# Nanobody substitutions against glutaredoxin-1

The target is glutaredoxin-1 from a protostome, a member of a family of small thiol-disulfide oxidoreductases. The site considered here is a mainly helical surface beside its Cys-Pro-Tyr-Cys motif, and the binder is a 116-residue nanobody (VHH). All structures and binding outcomes described here come from computation rather than measurement.

Target sequence: MNSKAFVDGLIKSNKVVVFSKSYCPYCHKAKAALETQNLKPGAMEWLEIENRPDCNEIQDYLQSITGGRSVPRVFINQKFFGGGDDTAAAAKNGKLAQLLKEAGAV

Starting nanobody sequence: EVQLVESGGGLVQAGGSLRLSCAASGSPVSDYWAGWYRQAPGKQRVVVASIFDDDLKIYSNSVKGRFTISRDNAKNTVYLQMNSLKPEDTAVYYCWLLSLSGTQYWGQGTQVTVSS

Co-folded model of the target and the binder:
């Protein structure tokens, strides 16, 4: 499968998408922050990529569209939002709640 | 290996307070991000409070303003101060540590029951 089409499809089809690796502490940070927000069932697609055969290709594409290869890559309302630190800060200051409401994810 | 032991749970009337403690052994708690999760009967375990780098503390909307997470590195302990308790706060509360290498540690849980 073409990694561009796969990644773009997830982003277009879901209100929140997170590309993650299960061992990454910043991914767990992002997850904890998002879970404080009472997301609607099915609003978030959480993809662990470390064991996928196309992991490197996904990260290469994420780098081209976000400027970074690192995980987490958090997308809200079809737009790149940030990484784990960005997500946690936004949960604290109320920005995350605002963006999720605008996306219809809460 | 890190082991976590929660204490301080119990039965309390609505409006009351409890302080949960999570004593860590095997490693300094200062090396970890920490949090408290809870699981009500028939529900999924959900985050209540997290403490990340320095002063970054995040609370679920249902407990914001009533609960305070803190850490005492000298006692190697994470706390959850729970004020103005409500029956909907009834759950098993779990301490959570996350290493910077990604390893998660969980306690066995402590029951909190809030009666009307």
């Amino acid at each position: 499968m073409n990694s561009k089409a796969f990644v773009d499809g997830l982003i277009k089809s879901n209100k929140v998408v997170v590309f993650s690796k299960s061992y990454c502490p910043y991914c767990h940070k992002a997850k904890a922050a998002l879970e404080t927000q009472n997301l609607k069932p099915g609003a978030m697609e959480w993809l662990e990529i470390e064991n996928r055969p196309d992991c490197n290709e996904i990260q290469d594409y994420l780098q081209s569209i976000t400027g970074g290869r690192s995980v987490p890559r958090v997308f809200i309302n079809q737009k790149f939002f940030g990484g784990g630190d960005d997500t946690a800060a936004a949960a604290k200051n109320g920005k995350l709640a605002q963006l999720l409401k605008e996306a219809g994810a809460v | 290996e890190v082991q976590l032991v929660e204490s301080g749970g119990g039965l309390v009337q609505a409006g009351g307070s409890l302080r949960l403690s999570c004593a860590a052994s095997g490693s300094p708690v200062s090396d970890y991000w920490a949090g408290w999760y809870r699981q009500a009967p028939g529900k999924q375990r959900v985050v209540v409070a997290s403490i990340f780098d320095d002063d970054l503390k995040i609370y679920s909307n249902s407990v914001k303003g009533r609960f305070t997470i803190s850490r005492d590195n000298a006692k190697n302990t994470v706390y959850l101060q729970m004020n103005s308790l409500k029956p909907e706060d009834t759950a098993v509360y779990y301490c959570w540590l996350l290493s910077l290498s990604g390893t998660q540690y969980w306690g066995q849980g402590t029951q909190v029951t809030v009666s009307s």

Residues are numbered sequentially along each chain, not by an antibody numbering scheme. In the starting model, binder Trp33 in CDR1 lies against target Pro25, Tyr26 and Lys29, and framework Val47 meets target Glu35 and Thr36. In CDR2, Phe52 rests on target Lys29, Asp55 forms a hydrogen bond involving the backbone with target Lys92, Leu56 contacts target Ala88 and Lys92, and Ile58 contacts target Thr36, Ala88 and Ala91. In CDR3, Leu98 covers target Pro25 and His28, and Gln104 also meets His28.

Each variant is made from the running best and compared with it. All substitutions are in the binder.

## D55Q

D55Q, in CDR2, is predicted to be severely damaging. The hydrogen bond between binder Asp55 and target Lys92 is part of the starting interface, whereas the variant cannot be placed reliably on the target. Glutamine is longer and uncharged, so it may weaken attraction to the lysine or alter the shape of the CDR2 turn. The starting design remains the running best.

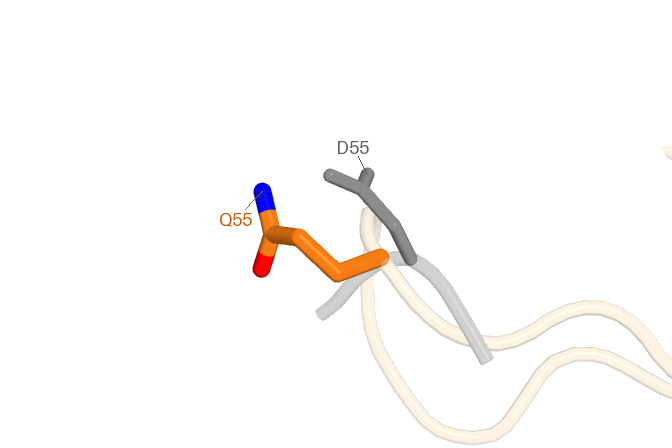
D55Q overlaid on the earlier pose, with the old side chain gray and the new one orange; target residues, blue in the close-ups, are too distant to appear here. In every panel, a dashed line is a polar contact in that particular model; the text counts only contacts that most of the models share.

## W33T/D55L/S101D

W33T/D55L/S101D comes out far behind in the prediction, with no dependable binding mode. Threonine removes the broad ring system that covers target Pro25, Tyr26 and Lys29, and leucine replaces the aspartate next to target Lys92. The third substitution puts a charge in CDR3, where serine only grazes target Tyr23 and Pro25. Any of these could contribute, and none is kept.

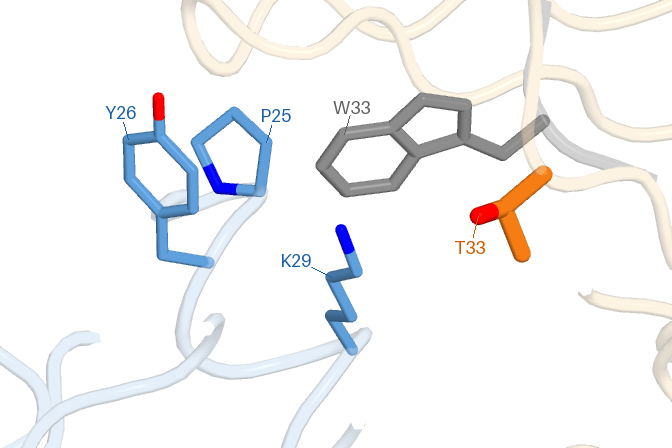
W33T with target Pro25, Tyr26 and Lys29.

## I58L

I58L, in CDR2, is superior by the score. Isoleucine contacts target Thr36, Ala88 and Ala91; leucine keeps both alanines and exchanges Thr36 for Ala33 and Lys92. The two side chains are equal in size, but leucine branches farther from the backbone. That shape probably fits better against the alanine methyl groups and the aliphatic part of the lysine. The variant becomes the running best.

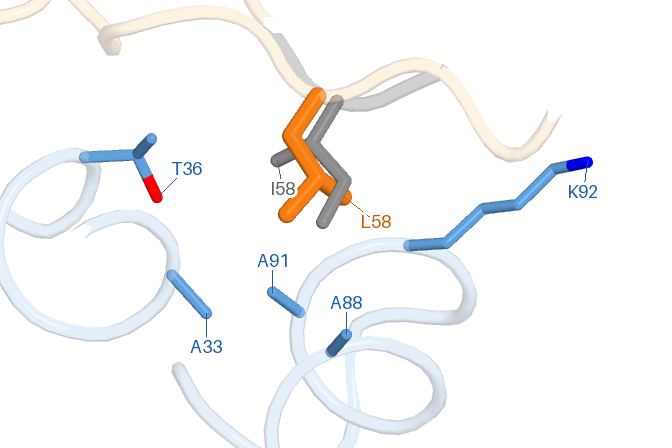
I58L with target Ala33, Thr36, Ala88, Ala91 and Lys92.

## Q104R

The prediction puts Q104R, in CDR3, behind the running best. Binder Gln104 sits against target His28, while arginine makes only marginal contact with His28 and Ser22. The longer, positively charged side chain appears less able to settle beside the histidine ring. Gln104 is retained.

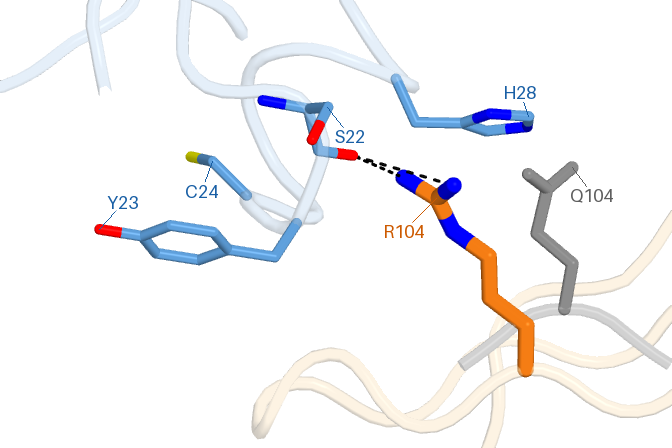
Q104R with target Ser22, Tyr23, Cys24 and His28.

## D53E

D53E, in CDR2, is predicted to be advantageous. Binder Asp53 has no consistent partner on the target, but glutamate forms a salt bridge with target Lys29. Its additional methylene presumably supplies the reach needed to pair the charges. The carboxylate also comes near the like-charged target Asp85, a possible cost that the salt bridge seems to outweigh. Glu53 joins Leu58 in the running best.

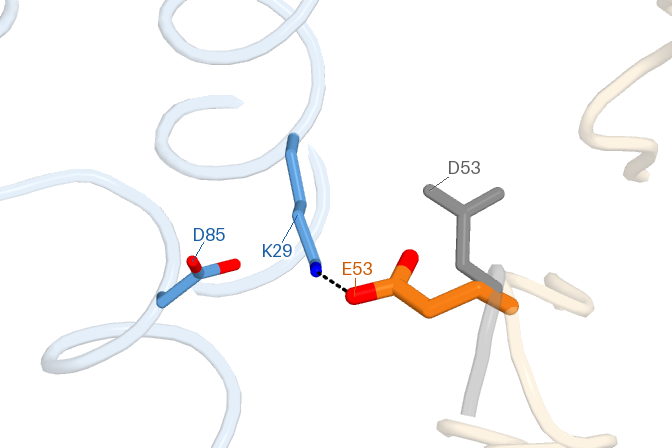
D53E with target Lys29 and Asp85.

## E53D/L58I/Q104R

By the score, E53D/L58I/Q104R is greatly inferior, and its placement on the target is uncertain. It reverses the substitutions that brought the salt bridge to target Lys29 and the contacts with target Ala33 and Lys92, and it reintroduces arginine beside target His28. Each of the three residues was the less favored option in a single comparison, so their costs plausibly accumulate. The running best is unchanged.

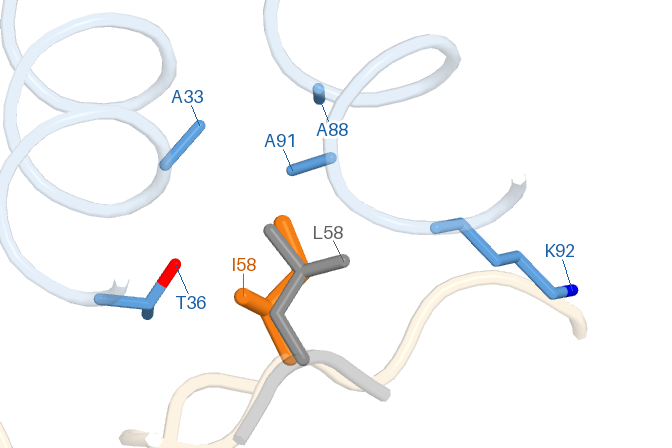
L58I with target Ala33, Thr36, Ala88, Ala91 and Lys92.

## W33F/E53D/K57I

W33F/E53D/K57I also falls far behind in the prediction and yields no reliable complex. Phenylalanine offers less surface than tryptophan to target Pro25, Tyr26 and Lys29, while aspartate shortens the side chain that pairs with Lys29. Isoleucine replaces a CDR2 lysine that only brushes target Lys92. Weakening two partners of target Lys29 at once is a possible cause, but the effects cannot be separated. The variant is discarded.

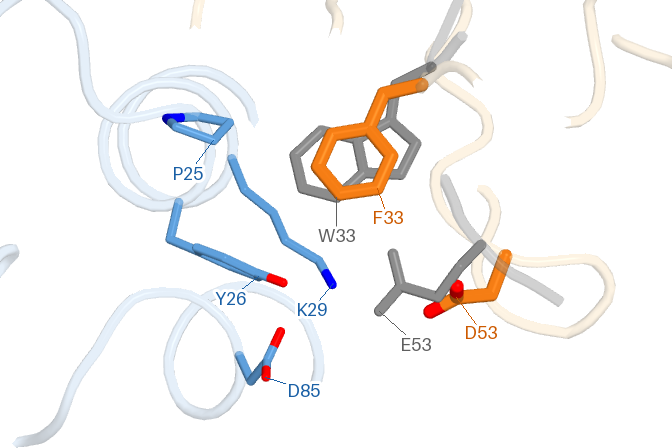
W33F and E53D with target Pro25, Tyr26, Lys29 and Asp85.

## G102N

G102N, in CDR3, is predicted to be highly damaging. Glycine lightly touches target Tyr23, Pro25 and His28. Asparagine makes a fuller contact with Tyr23, but binder Gln104 loses target His28 and binder Ser60 loses target Thr36. These losses suggest that accommodating the new side chain shifts the nanobody, so that one local gain costs contacts elsewhere. Gly102 stays.

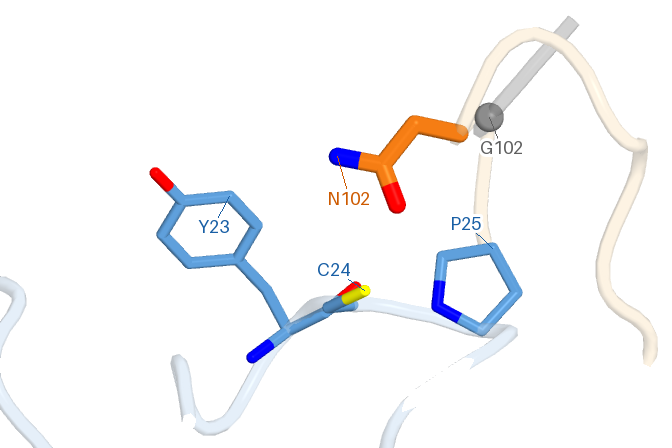
G102N with target Tyr23, Cys24 and Pro25, with the earlier binder overlaid on the new pose.

## L56F/L98V/S99A

L56F/L98V/S99A comes out ahead in the prediction. In CDR2, Leu56 contacts only target Lys92 in the running best, whereas phenylalanine spans Ala88 and Lys92. In CDR3, Val98 keeps target Pro25 but gives up the contact that leucine makes with His28. Position 99 remains at the fringe of Pro25.

Elsewhere, binder Gly102 gains a backbone hydrogen bond to target His28 and binder Val47 gains target Ala32, while binder Ser60 loses target Thr36. The aromatic ring may cover its patch more fully, and the smaller valine may let CDR3 settle differently against His28. No substitution can be credited individually, and all three pass into the running best.

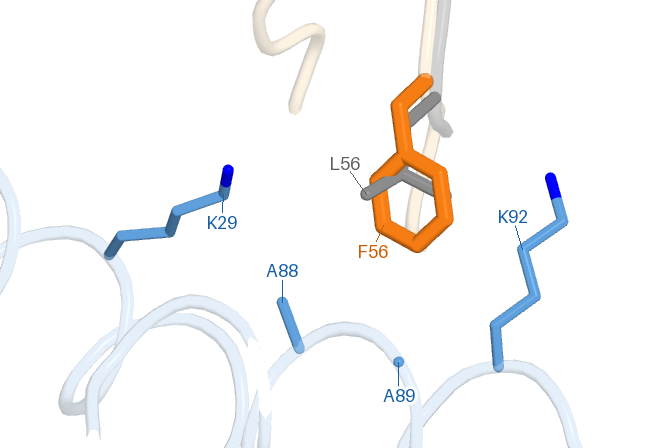
L56F with target Lys29, Ala88, Ala89 and Lys92.

## F52H/L58P/G102L

F52H/L58P/G102L is inferior by a wide margin in the score, and no clear binding mode emerges. Histidine makes the ring against target Lys29 smaller and more polar. Proline replaces the leucine lying among target Ala33, Ala88, Ala91 and Lys92, and it constrains the backbone. Leucine at 102 adds bulk where the backbone now bonds to target His28. All three are plausible liabilities, and none is carried forward.

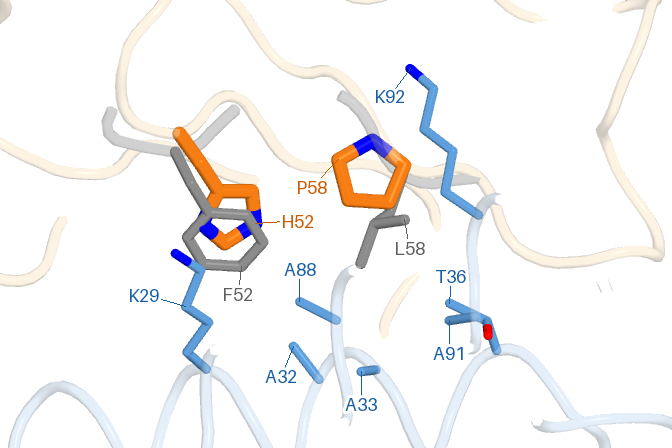
L58P and F52H overlaid on the earlier pose, with target Lys29, Ala32, Ala33, Thr36, Ala88, Ala91 and Lys92.

## E53G

E53G alone is predicted to be severely damaging, leaving the position of the nanobody uncertain. Glycine removes the carboxylate that pairs with target Lys29, and any relief of repulsion from target Asp85 does not compensate. Earlier designs with Asp53 hold a pose without this salt bridge, so the loss of all negative charge here or added flexibility in CDR2 may also matter. Glu53 is retained.

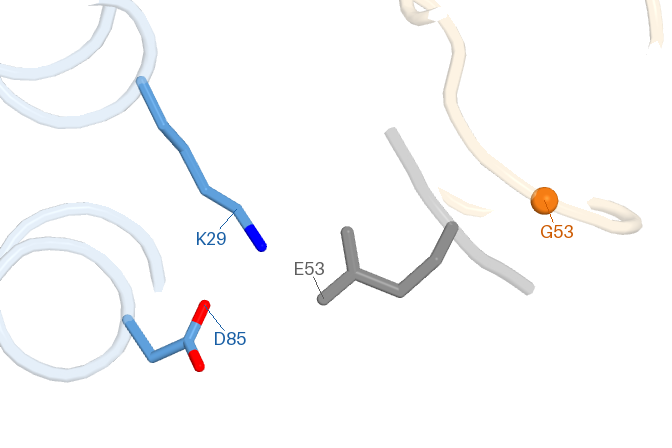
E53G overlaid on the earlier pose, with target Lys29 and Asp85.

## Y59F

Y59F, in CDR2, is tolerated in the prediction, scoring about level with the running best. Both rings make only glancing contact with target Thr36, so the tyrosine hydroxyl appears to add little to the interface. With no clear gain, Tyr59 stays.

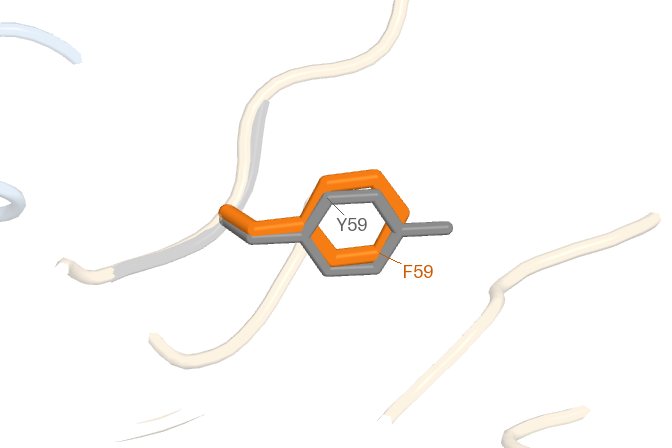
Y59F, with no target residue near enough to be shown.

## F56P

The prediction places F56P far behind, without a trustworthy pose. Proline removes the ring that covers target Ala88 and Lys92. It also lacks a backbone NH and restricts the conformation of CDR2. Either lost packing or a distorted loop could account for the result, and Phe56 is kept.

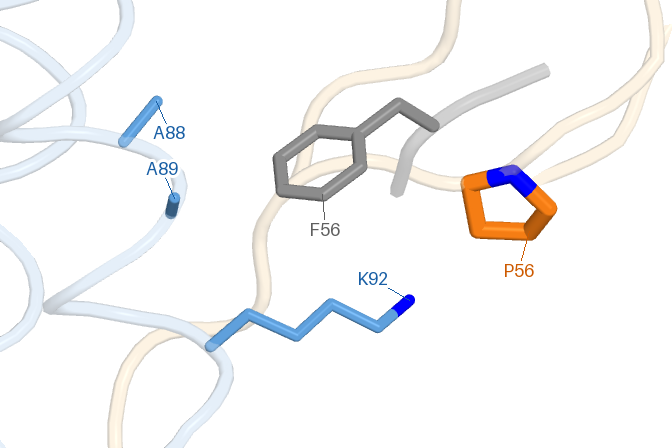
F56P overlaid on the earlier pose, with target Ala88, Ala89 and Lys92.

## L100I

L100I, in CDR3, is essentially equivalent by the score. Leucine and isoleucine both just reach target Pro25. The same change in branching matters at position 58, but here there is probably too little contact for shape to make a difference. The running best keeps Leu100.

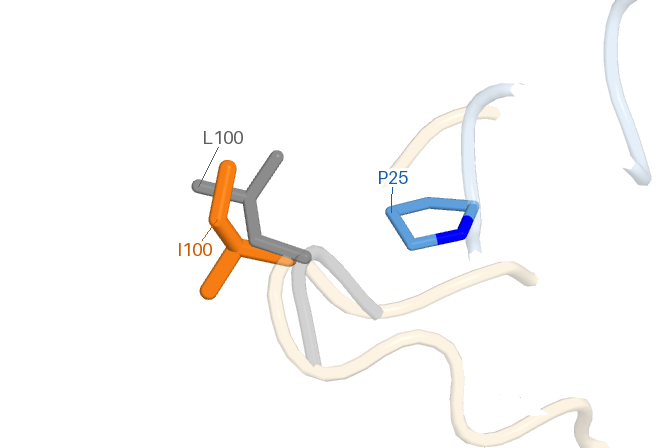
L100I with target Pro25.

## A99L

A99L is predicted to be tolerated, with no clear advantage. The larger CDR3 side chain still only skims target Pro25. Binder Gln104 gains a hydrogen bond to target His28, while binder Val47 loses its contact with target Ala32, and these changes may roughly cancel. Ala99 is retained.

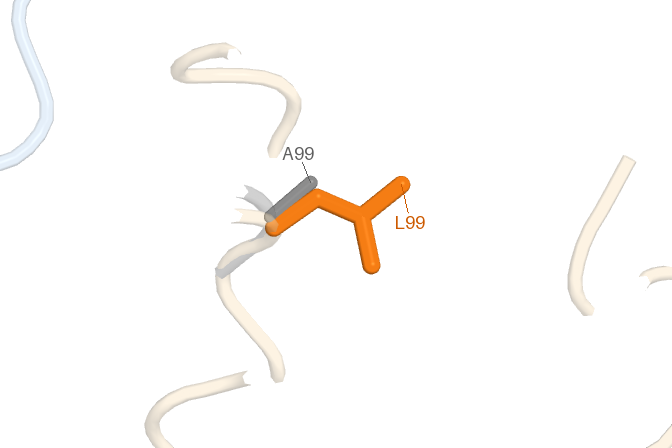
A99L, with no target residue within drawing range.

## Y59I

Y59I comes out about even in the prediction. Isoleucine, like tyrosine, has minimal contact with target Thr36. Together with Y59F, this suggests that the interface needs neither the hydroxyl nor the aromatic ring at this position. The running best is unchanged.

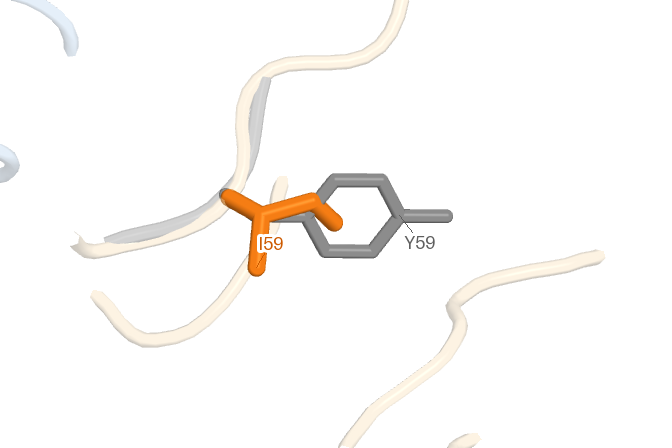
Y59I, with no target residue close enough to appear.

## F56Y/Y59F/G102D

F56Y/Y59F/G102D is far inferior by the score and has no well-defined placement. Tyrosine adds a hydroxyl to the ring on target Ala88 and Lys92, and aspartate adds bulk and charge at the glycine that bonds to target His28. Y59F, near target Thr36, is neutral alone, which points toward the other two substitutions. The earlier G102N result makes position 102 a likely contributor, although F56Y is not tested separately. None is adopted.

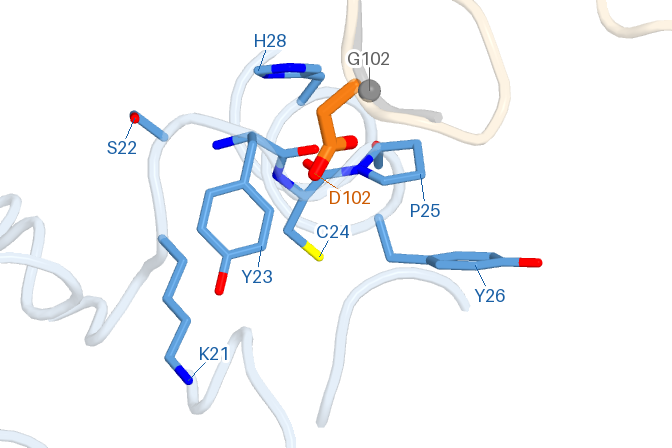
G102D overlaid on the earlier pose, with target residues including Tyr23, Cys24, Pro25 and His28.

## F52L/F56L/G102N

F52L/F56L/G102N is predicted to be strongly damaging, and the model finds no convincing complex. Leucines replace the ring on target Lys29 and the ring on target Ala88 and Lys92, while asparagine replaces the glycine next to target His28. Leu56 is compatible with earlier poses, whereas G102N is already very costly alone in an earlier background. Asparagine may therefore explain much of the loss, with the leucines' share unresolved. The variant is not kept.

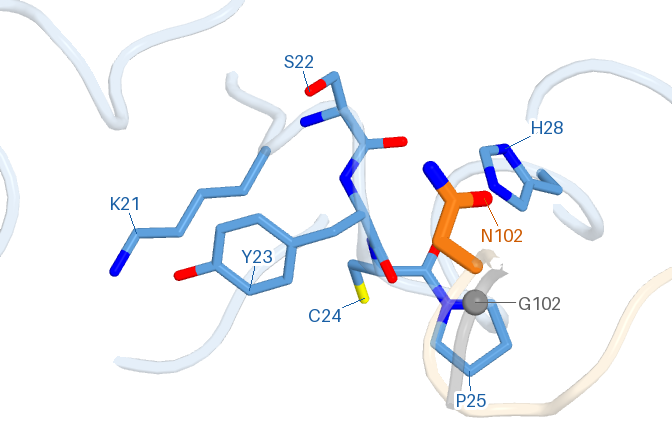
G102N overlaid on the earlier pose, with target residues including Tyr23, Cys24, Pro25 and His28.

## Final design

The best design overall carries D53E/L56F/I58L/L98V/S99A. It is far superior to the starting nanobody by the score, and its interface is modelled with confidence.

Final nanobody sequence: EVQLVESGGGLVQAGGSLRLSCAASGSPVSDYWAGWYRQAPGKQRVVVASIFEDDFKLYSNSVKGRFTISRDNAKNTVYLQMNSLKPEDTAVYYCWLVALSGTQYWGQGTQVTVSS

Beyond the contacts already described, binder Trp96 rests on target Ala32, binder Lys57 makes a hydrogen bond involving the backbone with target Lys92, and binder Asn61 shares a main-chain hydrogen bond with target Thr36.

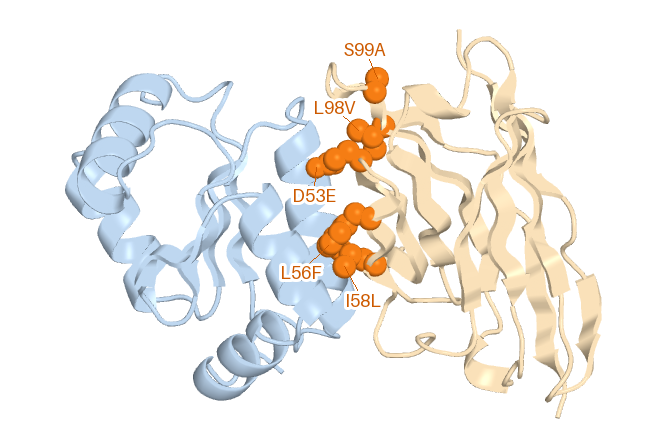
The final complex, with the target pale blue, the binder pale orange and the side chains that differ from the start shown as orange spheres.

## What the predictions favor

The predictions favor nonpolar packing across the target's helices, supported by a well-placed acidic residue. Target Lys29 is best served by glutamate at binder position 53, with aromatic Trp33 and Phe52 alongside, although those two rings are only ever changed in combinations. The patch formed by target Ala33, Ala88, Ala91 and Lys92 prefers leucine to isoleucine at position 58 and accommodates phenylalanine at 56. Aspartate is favored over glutamine at 55.

Around target Pro25 and His28, the favored CDR3 has glycine at 102 and neutral glutamine at 104, with Val98 and Ala99 supported only as part of a set with Phe56. Binder Val47 and Trp96 extend the packing to target Ala32 but are not varied. Positions 59, 99 and 100 are peripheral and accept the hydrophobic replacements tried singly, without predicted gain.

The predictions argue against shortening Glu53, replacing Asp55, placing proline at the CDR2 packing positions, introducing arginine at 104 or adding a side chain at 102.